# Fitting a nanobody to a DUF3806 domain

How can one binder satisfy an exposed strand, a greasy patch and a cluster of negative charges? The strand offers backbone hydrogen bonds, the patch offers nonpolar surface to bury, and the charges need either water or a polar partner. All three lie side by side on our target, a DUF3806 domain-containing protein from Dermacoccaceae. Every structure and binding effect described here is predicted by computation, and none is measured.

The target sequence: MSDNDIRIQPLDRAAHRALTGWIADAERAGIDIDDASSMEKAYEDYFTSVQETPAAERTDPTQVLTMIGIAMGEHVQRRTEVSWRVATDADGPDLALVGADETGVFFPVDPVADNWNAGQRGWLAEFTEQVVASLGAPPA

The starting nanobody: DVQLQESGGGLVQAGGSLRLSCAASGSIITFFIVGWWRQAPGKEREFVARIYFSTAVTLADSVKGRFTISIDSAENTLALQMNRLKPEDTAVYYCFAYRRRDYWGQGTQVTVSS

In silico complex, binder last:
Amino acid sequence: MSDNDIRIQPLDRAAHRALTGWIADAERAGIDIDDASSMEKAYEDYFTSVQETPAAERTDPTQVLTMIGIAMGEHVQRRTEVSWRVATDADGPDLALVGADETGVFFPVDPVADNWNAGQRGWLAEFTEQVVASLGAPPA
Amino acid sequence: DVQLQESGGGLVQAGGSLRLSCAASGSIITFFIVGWWRQAPGKEREFVARIYFSTAVTLADSVKGRFTISIDSAENTLALQMNRLKPEDTAVYYCFAYRRRDYWGQGTQVTVSS
């Protein structure tokens, strides 16, 4: 598979369980998935808690960032016509949102991880609402 | 690694038109975002137009009604049709694509003279 190829497949049972599990984790963490500001607050609170932790004591953020990314993706899915799929590229399979006719592949964890690694705050709610508004969704 | 190459820039008089094209080495319709940004001398790069999920178009307010963005899936290109050009549209125009990471073209100069 070349680096530019991507394969899109329906969710199998394992992927559906994983998706449902992440959504449940987000809700247990107090995230209101229907509210982009709630997801941003969760990201911002986690960012602050890590900054207040000595660098040597910080743990791998992957689980929390994945949870937040999936919650953001679920928000977009609930308000638009995009669909969850498994998308596989050179980096392997991941949960992704795709547009009609399987066009436009969005990995919702990626912008969360990228912005986290860049130390960026204040972006998540605005980004989420831009995507939703561009797809013609009614206000929440 | 995705490569983006712009073409179609040049010098044009105010009120004129130009069509920019961006060739991509990867399948453009699979990118979450494709679009155009521009940078005028002494300014930061600014958003012009983008497409989410190959279908959902957003234009900057300053270009609405004048610019049109589109994908040609058969040619695997992204286009920006620029009409009623103004001197303030003068900038280097960059093709942009996002899937997992940002990809930027090298830029093409657009100069609009009075």

Residues are numbered sequentially along each chain, without an antibody numbering scheme. At the start, the binder's CDR1 loop pairs its backbone with target Gly104 and Val105. Binder Phe32, in CDR1, and Phe53, in CDR2, cover hydrophobic residues from the target's strands and a neighbouring helix. In CDR3, binder Arg100 reaches the acidic cluster.

All replacements are in the binder. Each mutant is compared with its parent, the best design up to that point.

## CDR3 and the rim of the site

What happens on changing alanine 56 to leucine and arginine 99 to tryptophan? The modelled interaction gets much weaker, and no reliable pose emerges. In the parent, Ala56 of CDR2 rests against target Ser134 and Leu135, while Arg99 of CDR3 hydrogen-bonds to the backbone of target Asn4 and leans on Ile6. Either bulky newcomer could crowd its surroundings.

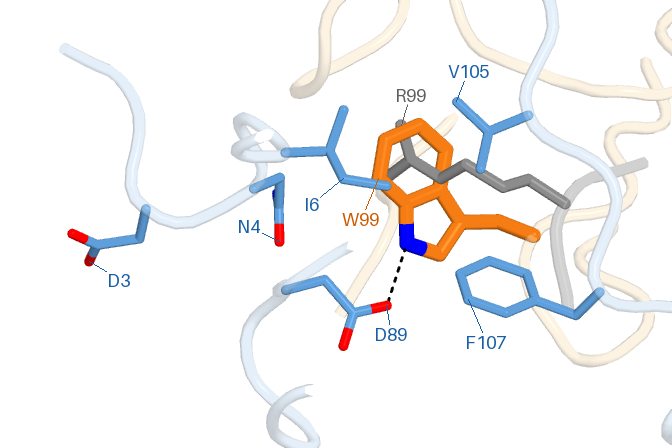
Arginine 99 to tryptophan near target Asn4 and Ile6, with the old side chain gray, the new one orange and target residues blue. Dashes in these pictures mark polar contacts in a single prediction; the text goes by what most predictions agree on, which may be fewer bonds.

How does CDR3 respond to tyrosine 98 to arginine and arginine 99 to glycine? The predicted interaction stays about the same, so the parent is kept. Position 98 gives up faint contacts around target Asp110 and Asp114, and Gly99 only brushes target Asp3. Binder Arg100 and Tyr103 gain hydrogen bonds to that aspartate, perhaps compensating for the lost Arg99 contacts.

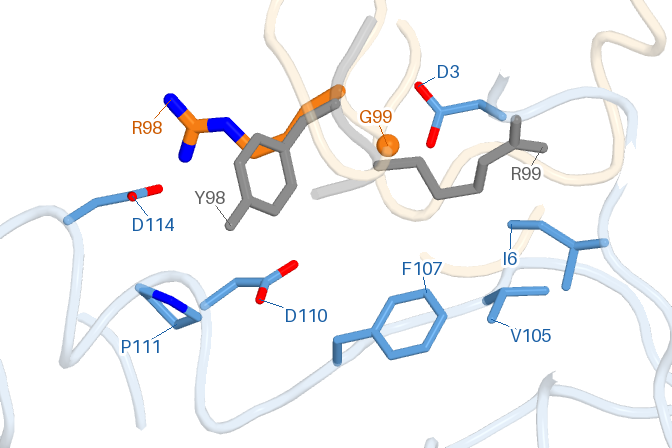
Arginine 99 to glycine and tyrosine 98 to arginine, with target Asp3, Ile6, Asp110 and Asp114.

## The hydrophobic patch and the strand edge

What about glycine 26 to tyrosine, phenylalanine 32 to tyrosine and phenylalanine 53 to leucine? The computed interaction weakens sharply, leaving the pose uncertain. Gly26 only grazes target Asn4 in the parent, but Phe32 covers target Phe106, Phe127 and Val131, and Phe53 nestles among target Val82, Leu97, Val98, Phe106 and Leu135. Burying a hydroxyl or shrinking a well-fitted side chain could each be costly.

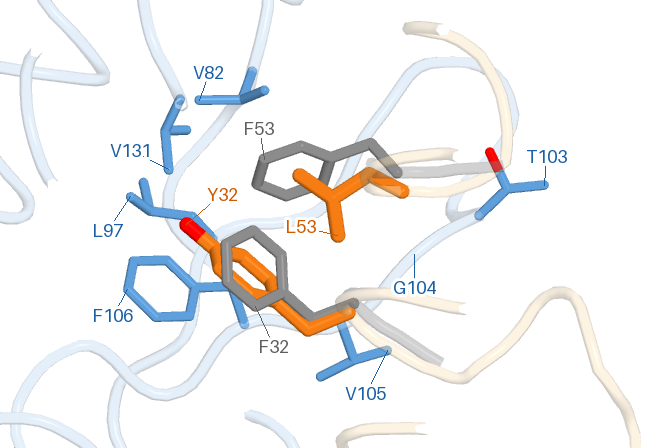
Phenylalanine 53 to leucine and phenylalanine 32 to tyrosine, overlaid on the parent's pose near target Val82, Leu97, Phe106 and Val131.

What follows from threonine 30 to serine, serine 54 to alanine and valine 57 to threonine? The modelled interaction gets stronger, and this mutant becomes the parent. Ser30 loses threonine's contact with target Ile6 but keeps the backbone hydrogen bond to Val105. Ala54 settles against target Thr103, which the serine only skimmed, while position 57 still has no lasting contact. A snugger fit beside the strand may help, though no replacement is tested alone.

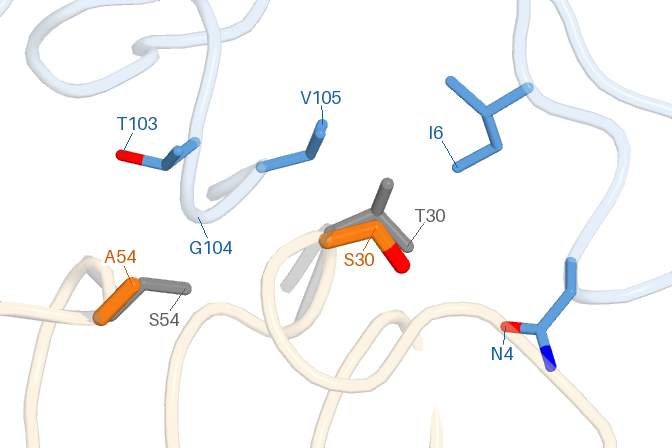
Threonine 30 to serine and serine 54 to alanine, beside target Ile6, Thr103, Gly104 and Val105.

Where do glycine 26 to arginine, phenylalanine 32 to isoleucine and arginine 100 to valine lead? They give a much weaker predicted interaction with no dependable pose. The parent's Arg100 forms salt bridges with target Asp89, Asp94 and Asp110 and lies against Phe107. Valine cannot pair with those charges, and isoleucine lacks the flat ring of Phe32. Either loss could matter, as could the added bulk at 26.

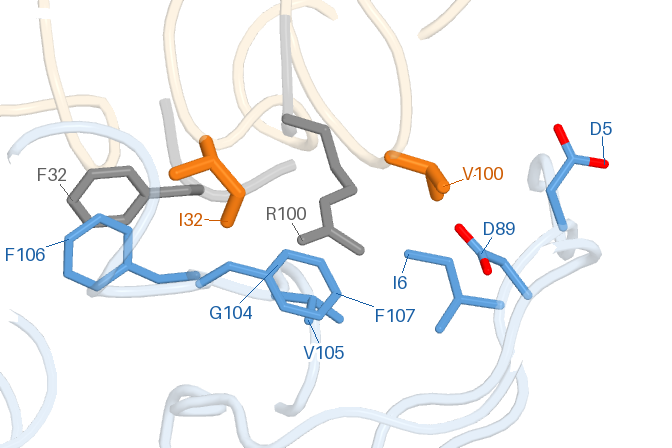
Phenylalanine 32 to isoleucine and arginine 100 to valine, with target Asp89, Phe106 and Phe107.

## The helix face and CDR1

What is the effect of tyrosine 52 to leucine with arginine 99 to valine? The modelled interaction gets far weaker. Tyr52 of CDR2 hydrogen-bonds to target Gln130 and rests on Ser134, whereas leucine has no hydroxyl and lies against Val131. Binder Phe32 loses its own contact with Val131, and Val99 only skims the target Ile6 and Val105 that arginine pressed against.

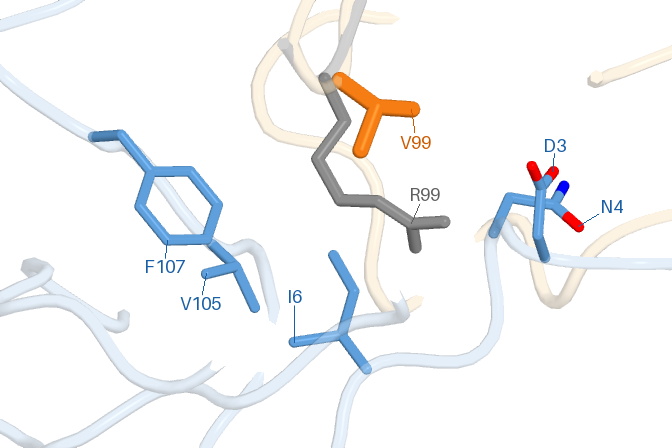
Arginine 99 to valine, near target Ile6, Val105 and Phe107.

How does CDR1 take serine 27 to asparagine and phenylalanine 31 to histidine? The computed interaction weakens. Asn27 comes just within reach of target Asn4, and His31 lies against target Ile6, Val105 and Phe107, where Phe31 only brushed the strand. The pose shifts, adding a salt bridge from binder Arg50 to target Asp114, but binder Ile29 and Ser30 lose their backbone bonds to the strand. The new contacts apparently cannot repay that loss.

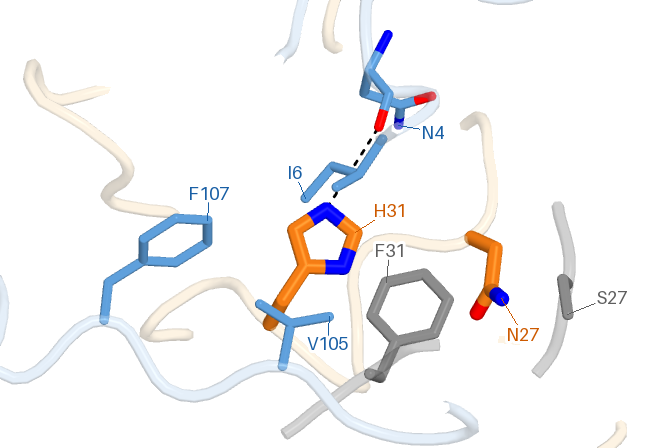
Phenylalanine 31 to histidine and serine 27 to asparagine, with target Asn4, Ile6, Val105 and Phe107.

What comes of isoleucine 29 to valine and tyrosine 103 to arginine? Little changes in the predicted interaction, and the parent stays. Val29 preserves both the contact with target Thr103 and the backbone bond to Gly104, as suits a similarly branched side chain. Binder position 103, in CDR3, makes no lasting contact either way. Binder Phe53 and Ala54 lose contacts with target Thr103 at no evident cost.

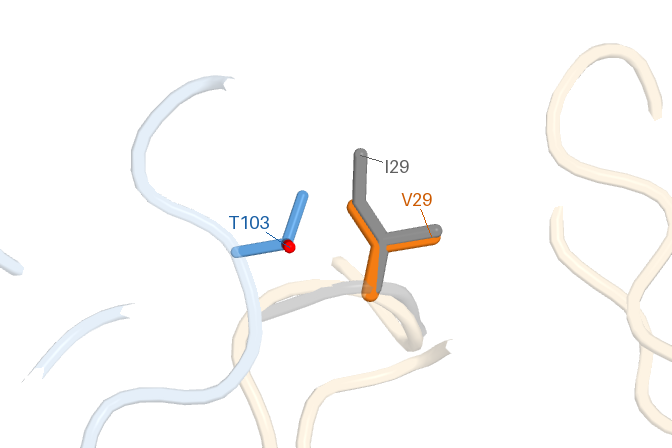
Isoleucine 29 to valine, beside target Thr103.

How do glycine 26 to aspartate and alanine 56 to leucine fare? The modelled interaction is much weaker, without a trustworthy pose. Leu56 again accompanies a steep decline, suggesting little room against target Ser134 and Leu135. Asp26 is also a suspect, since it brings negative charge near the target's acidic N-terminus.

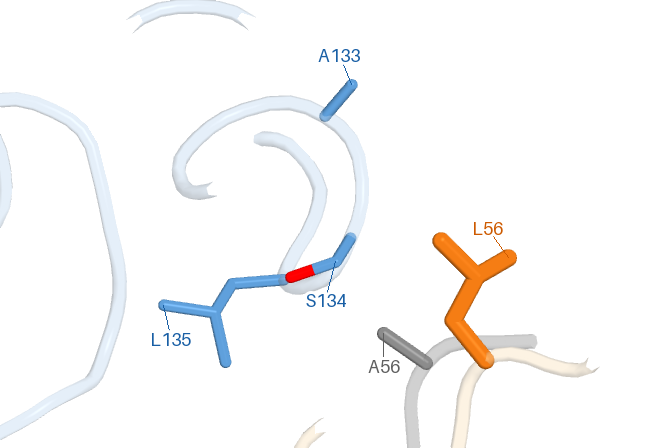
Alanine 56 to leucine, next to target Ala133, Ser134 and Leu135.

What if we combine phenylalanine 31 to histidine with tyrosine 103 to leucine? The predicted interaction gets weaker. His31 grazes target Gly104 and Val105 just as phenylalanine does, and Leu103 has no persistent contact. Binder Arg100 gains a salt bridge to target Asp91, while binder Phe53 loses its backbone bond to Thr103. These contacts do not clearly explain the decline, though both His31 mutants trail their parent.

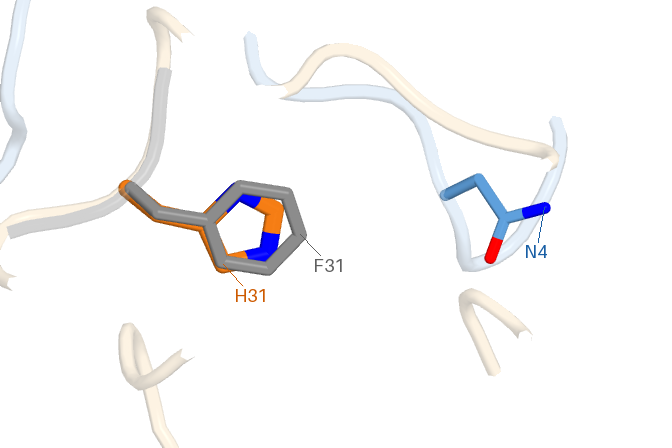
Phenylalanine 31 to histidine, with target Asn4.

What do serine 30 to valine and phenylalanine 32 to serine bring? They weaken the computed interaction greatly, and the binder finds no convincing pose. A small polar serine probably cannot cover target Phe106 and Phe127 as the parent's ring does. Valine might also disturb the backbone bond from position 30 to target Val105, although the similarly shaped threonine supports it.

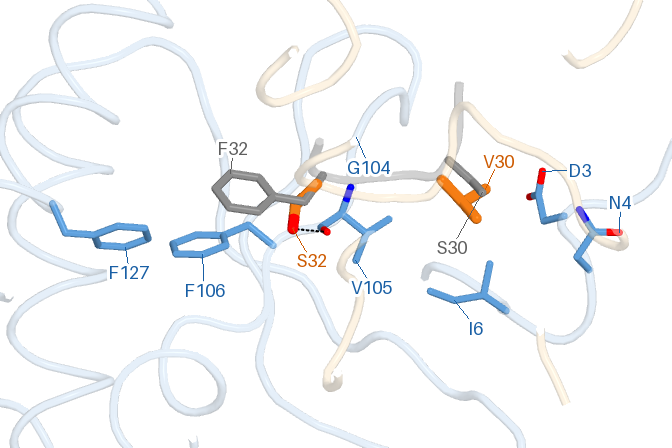
Phenylalanine 32 to serine and serine 30 to valine, near target Val105, Phe106 and Phe127.

And serine 30 to glycine together with tyrosine 52 to leucine? Here the modelled interaction gets weaker. Gly30 keeps the backbone bond to target Val105. Leu52 again trades target Gln130 and Ser134 for Val131, and binder Thr58 loses its hydrogen bond to Ser134, while binder Asp1 gains a backbone bond to target Asp3. Both Leu52 mutants decline, suggesting that this partly polar helix face prefers tyrosine.

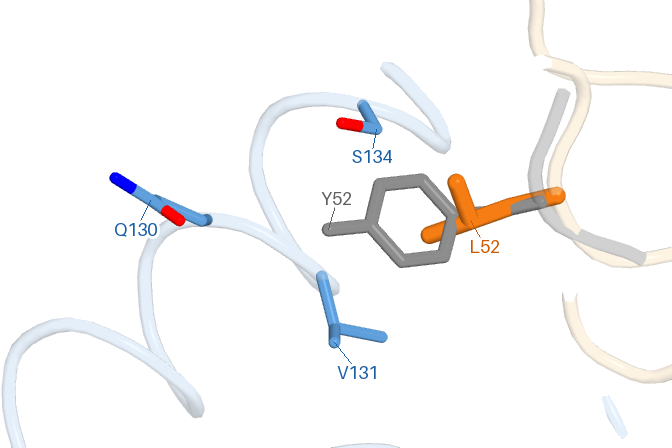
Tyrosine 52 to leucine, facing target Gln130, Val131 and Ser134.

## In and around the aromatic contacts

What happens with isoleucine 33 to glutamate and arginine 99 to valine? The modelled interaction gets much stronger, and both replacements pass into the new parent. Position 33, in CDR1, has no lasting target contact before or after, and Val99 only grazes target Ile6, where arginine lay against Ile6 and Val105. Binder Tyr98 gains a hydrogen bond to target Asp114, while binder Phe32 loses touch with Val131. These changes hardly explain so large a gain. Val99 also appears in a far weaker earlier mutant, so its companions evidently matter.

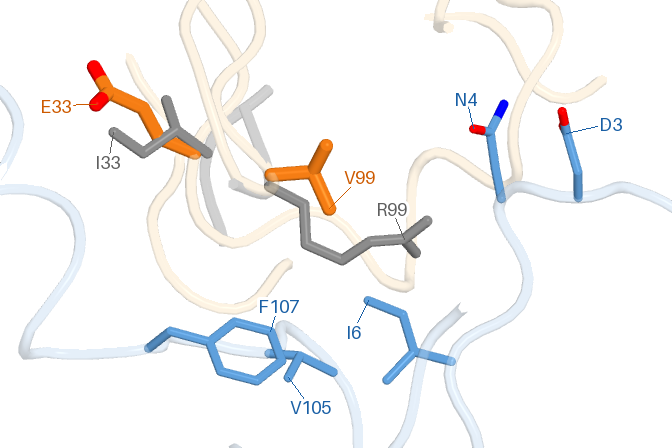
Arginine 99 to valine and isoleucine 33 to glutamate, with target Ile6, Val105 and Phe107.

How does this parent respond to phenylalanine 32 to tyrosine and alanine 54 to serine? Its predicted interaction becomes far weaker, with no reliable pose. Each replacement adds a hydroxyl, one by target Phe106 and Phe127, the other by Thr103. Because the starting design docks with Ser54, Tyr32 is the likelier cause.

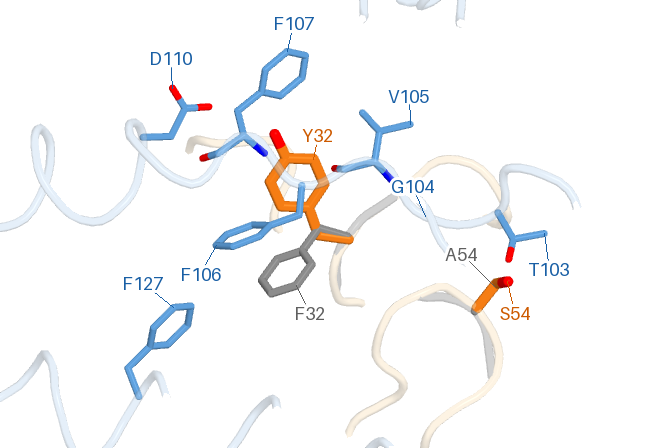
Phenylalanine 32 to tyrosine and alanine 54 to serine, overlaid on the parent's pose near target Thr103, Phe106 and Phe127.

What of arginine 50 to lysine, alanine 56 to tyrosine and threonine 57 to phenylalanine, all in CDR2? A much weaker computed interaction results, and the pose is unresolved. In the parent, Arg50 only brushes target Gln130 and Thr57 has no regular partner. Suspicion therefore falls on the large ring at 56, where alanine sits close against the target helix.

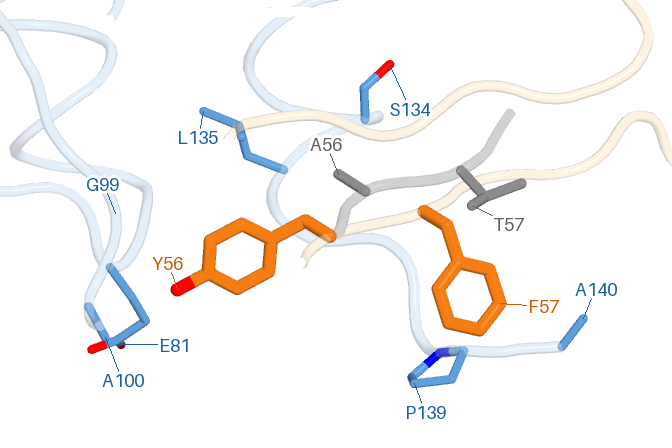
Alanine 56 to tyrosine and threonine 57 to phenylalanine, with target Ser134, Leu135 and Pro139.

What do phenylalanine 53 to histidine and valine 99 to isoleucine do? The modelled interaction weakens drastically, and no credible pose remains. Val99 has only a glancing contact with target Ile6, so the extra carbon seems the lesser change. Histidine puts polar nitrogens where Phe53 meets target Val82, Leu97 and Leu135, probably a poor match.

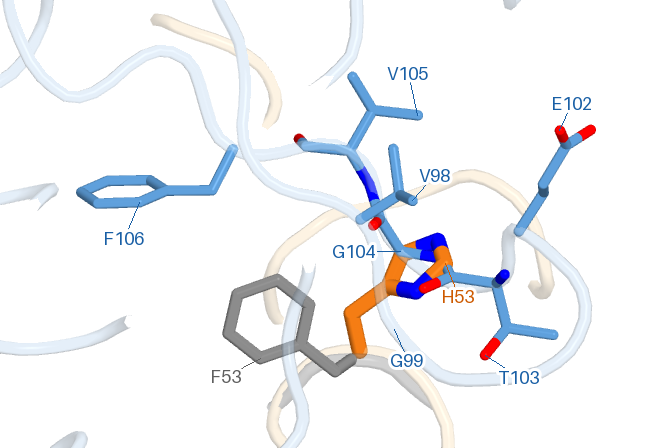
Phenylalanine 53 to histidine, overlaid on the parent's pose near target Val98, Gly99, Gly104 and Phe106.

How about phenylalanine 31 to leucine, phenylalanine 32 to leucine and phenylalanine 53 to glycine? The predicted interaction is far weaker, again without a dependable pose. Phe31 only skims the target strand, but the other two rings cover the hydrophobic patch around target Phe106. Leucine reshapes one and glycine removes the other, presumably leaving gaps.

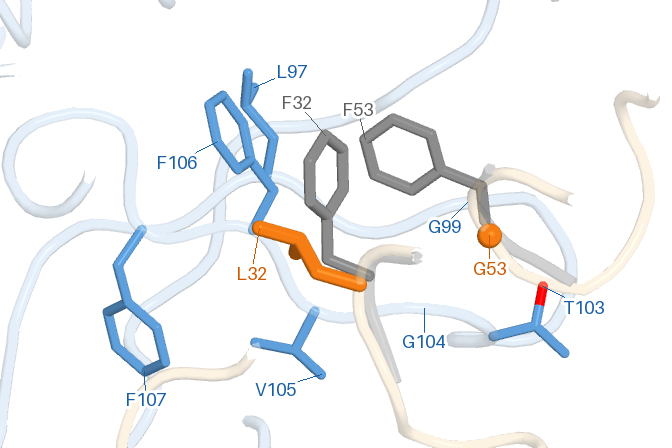
Phenylalanine 53 to glycine and phenylalanine 32 to leucine, overlaid on the parent's pose near target Leu97, Gly104 and Phe106.

What results from valine 34 to leucine and threonine 55 to serine? The modelled interaction gets stronger, and both replacements are kept. Position 34, in CDR1, still has no lasting target contact, while Ser55 of CDR2 newly brushes target Leu135. Binder Phe32 regains target Val131, and binder Ser27 gains a backbone bond to Asn4. Against this, binder Tyr98 loses its bond to target Asp114, and binder Asp1 nears the like-charged Asp3. The benefit may come indirectly, from loops settling differently.

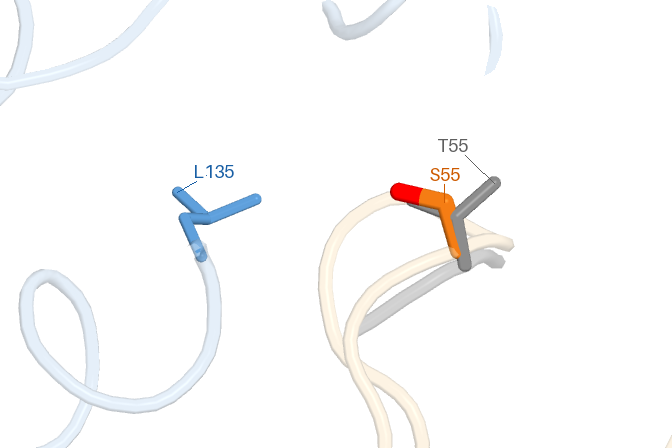
Threonine 55 to serine, beside target Leu135.

## What the target asks of a binder

That mutant is the best overall, with a confidently modelled interface and a much stronger predicted interaction than the starting design. It carries Ser30, Glu33, Leu34, Ala54, Ser55, Thr57 and Val99.

Its sequence: DVQLQESGGGLVQAGGSLRLSCAASGSIISFFELGWWRQAPGKEREFVARIYFASATTLADSVKGRFTISIDSAENTLALQMNRLKPEDTAVYYCFAYVRRDYWGQGTQVTVSS

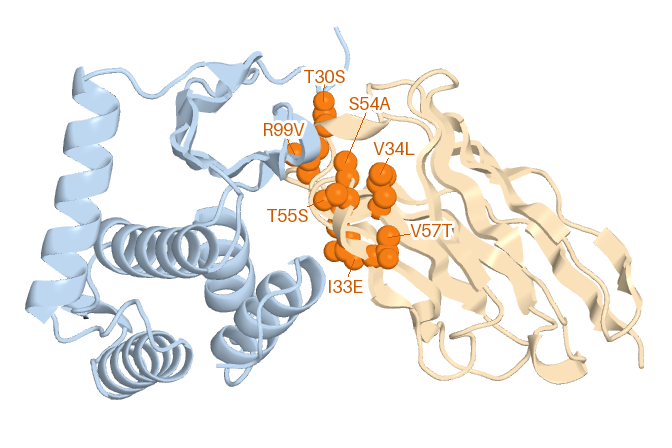
The final complex, with the target pale blue, the binder pale orange and side chains that differ from the start shown as orange spheres.

The predictions favor phenylalanine at binder positions 32 and 53, covering the hydrophobic patch around target Phe106. Every mutant altering either loses a reliable pose, although each carries other replacements too. Against the target helix, they favor tyrosine at 52, which offers both a ring and a hydrogen bond to Gln130, and a small alanine at 56.

They also favor keeping the backbone of binder residues 29 and 30 paired with target Gly104 and Val105, with isoleucine or valine at 29 and serine at 30. Binder Arg100 suits the target's aspartate cluster, though only one combined mutant tests it. Position 99 can do without arginine, and the modelled gains come from groups of replacements around the edges of these central contacts.

The predictions argue against polar or smaller side chains in the hydrophobic patch, bulk at 56, leucine at 52, histidine at 31 and, less certainly, replacing Gly26. They also disfavor gaining side-chain contacts at the expense of the strand pairing.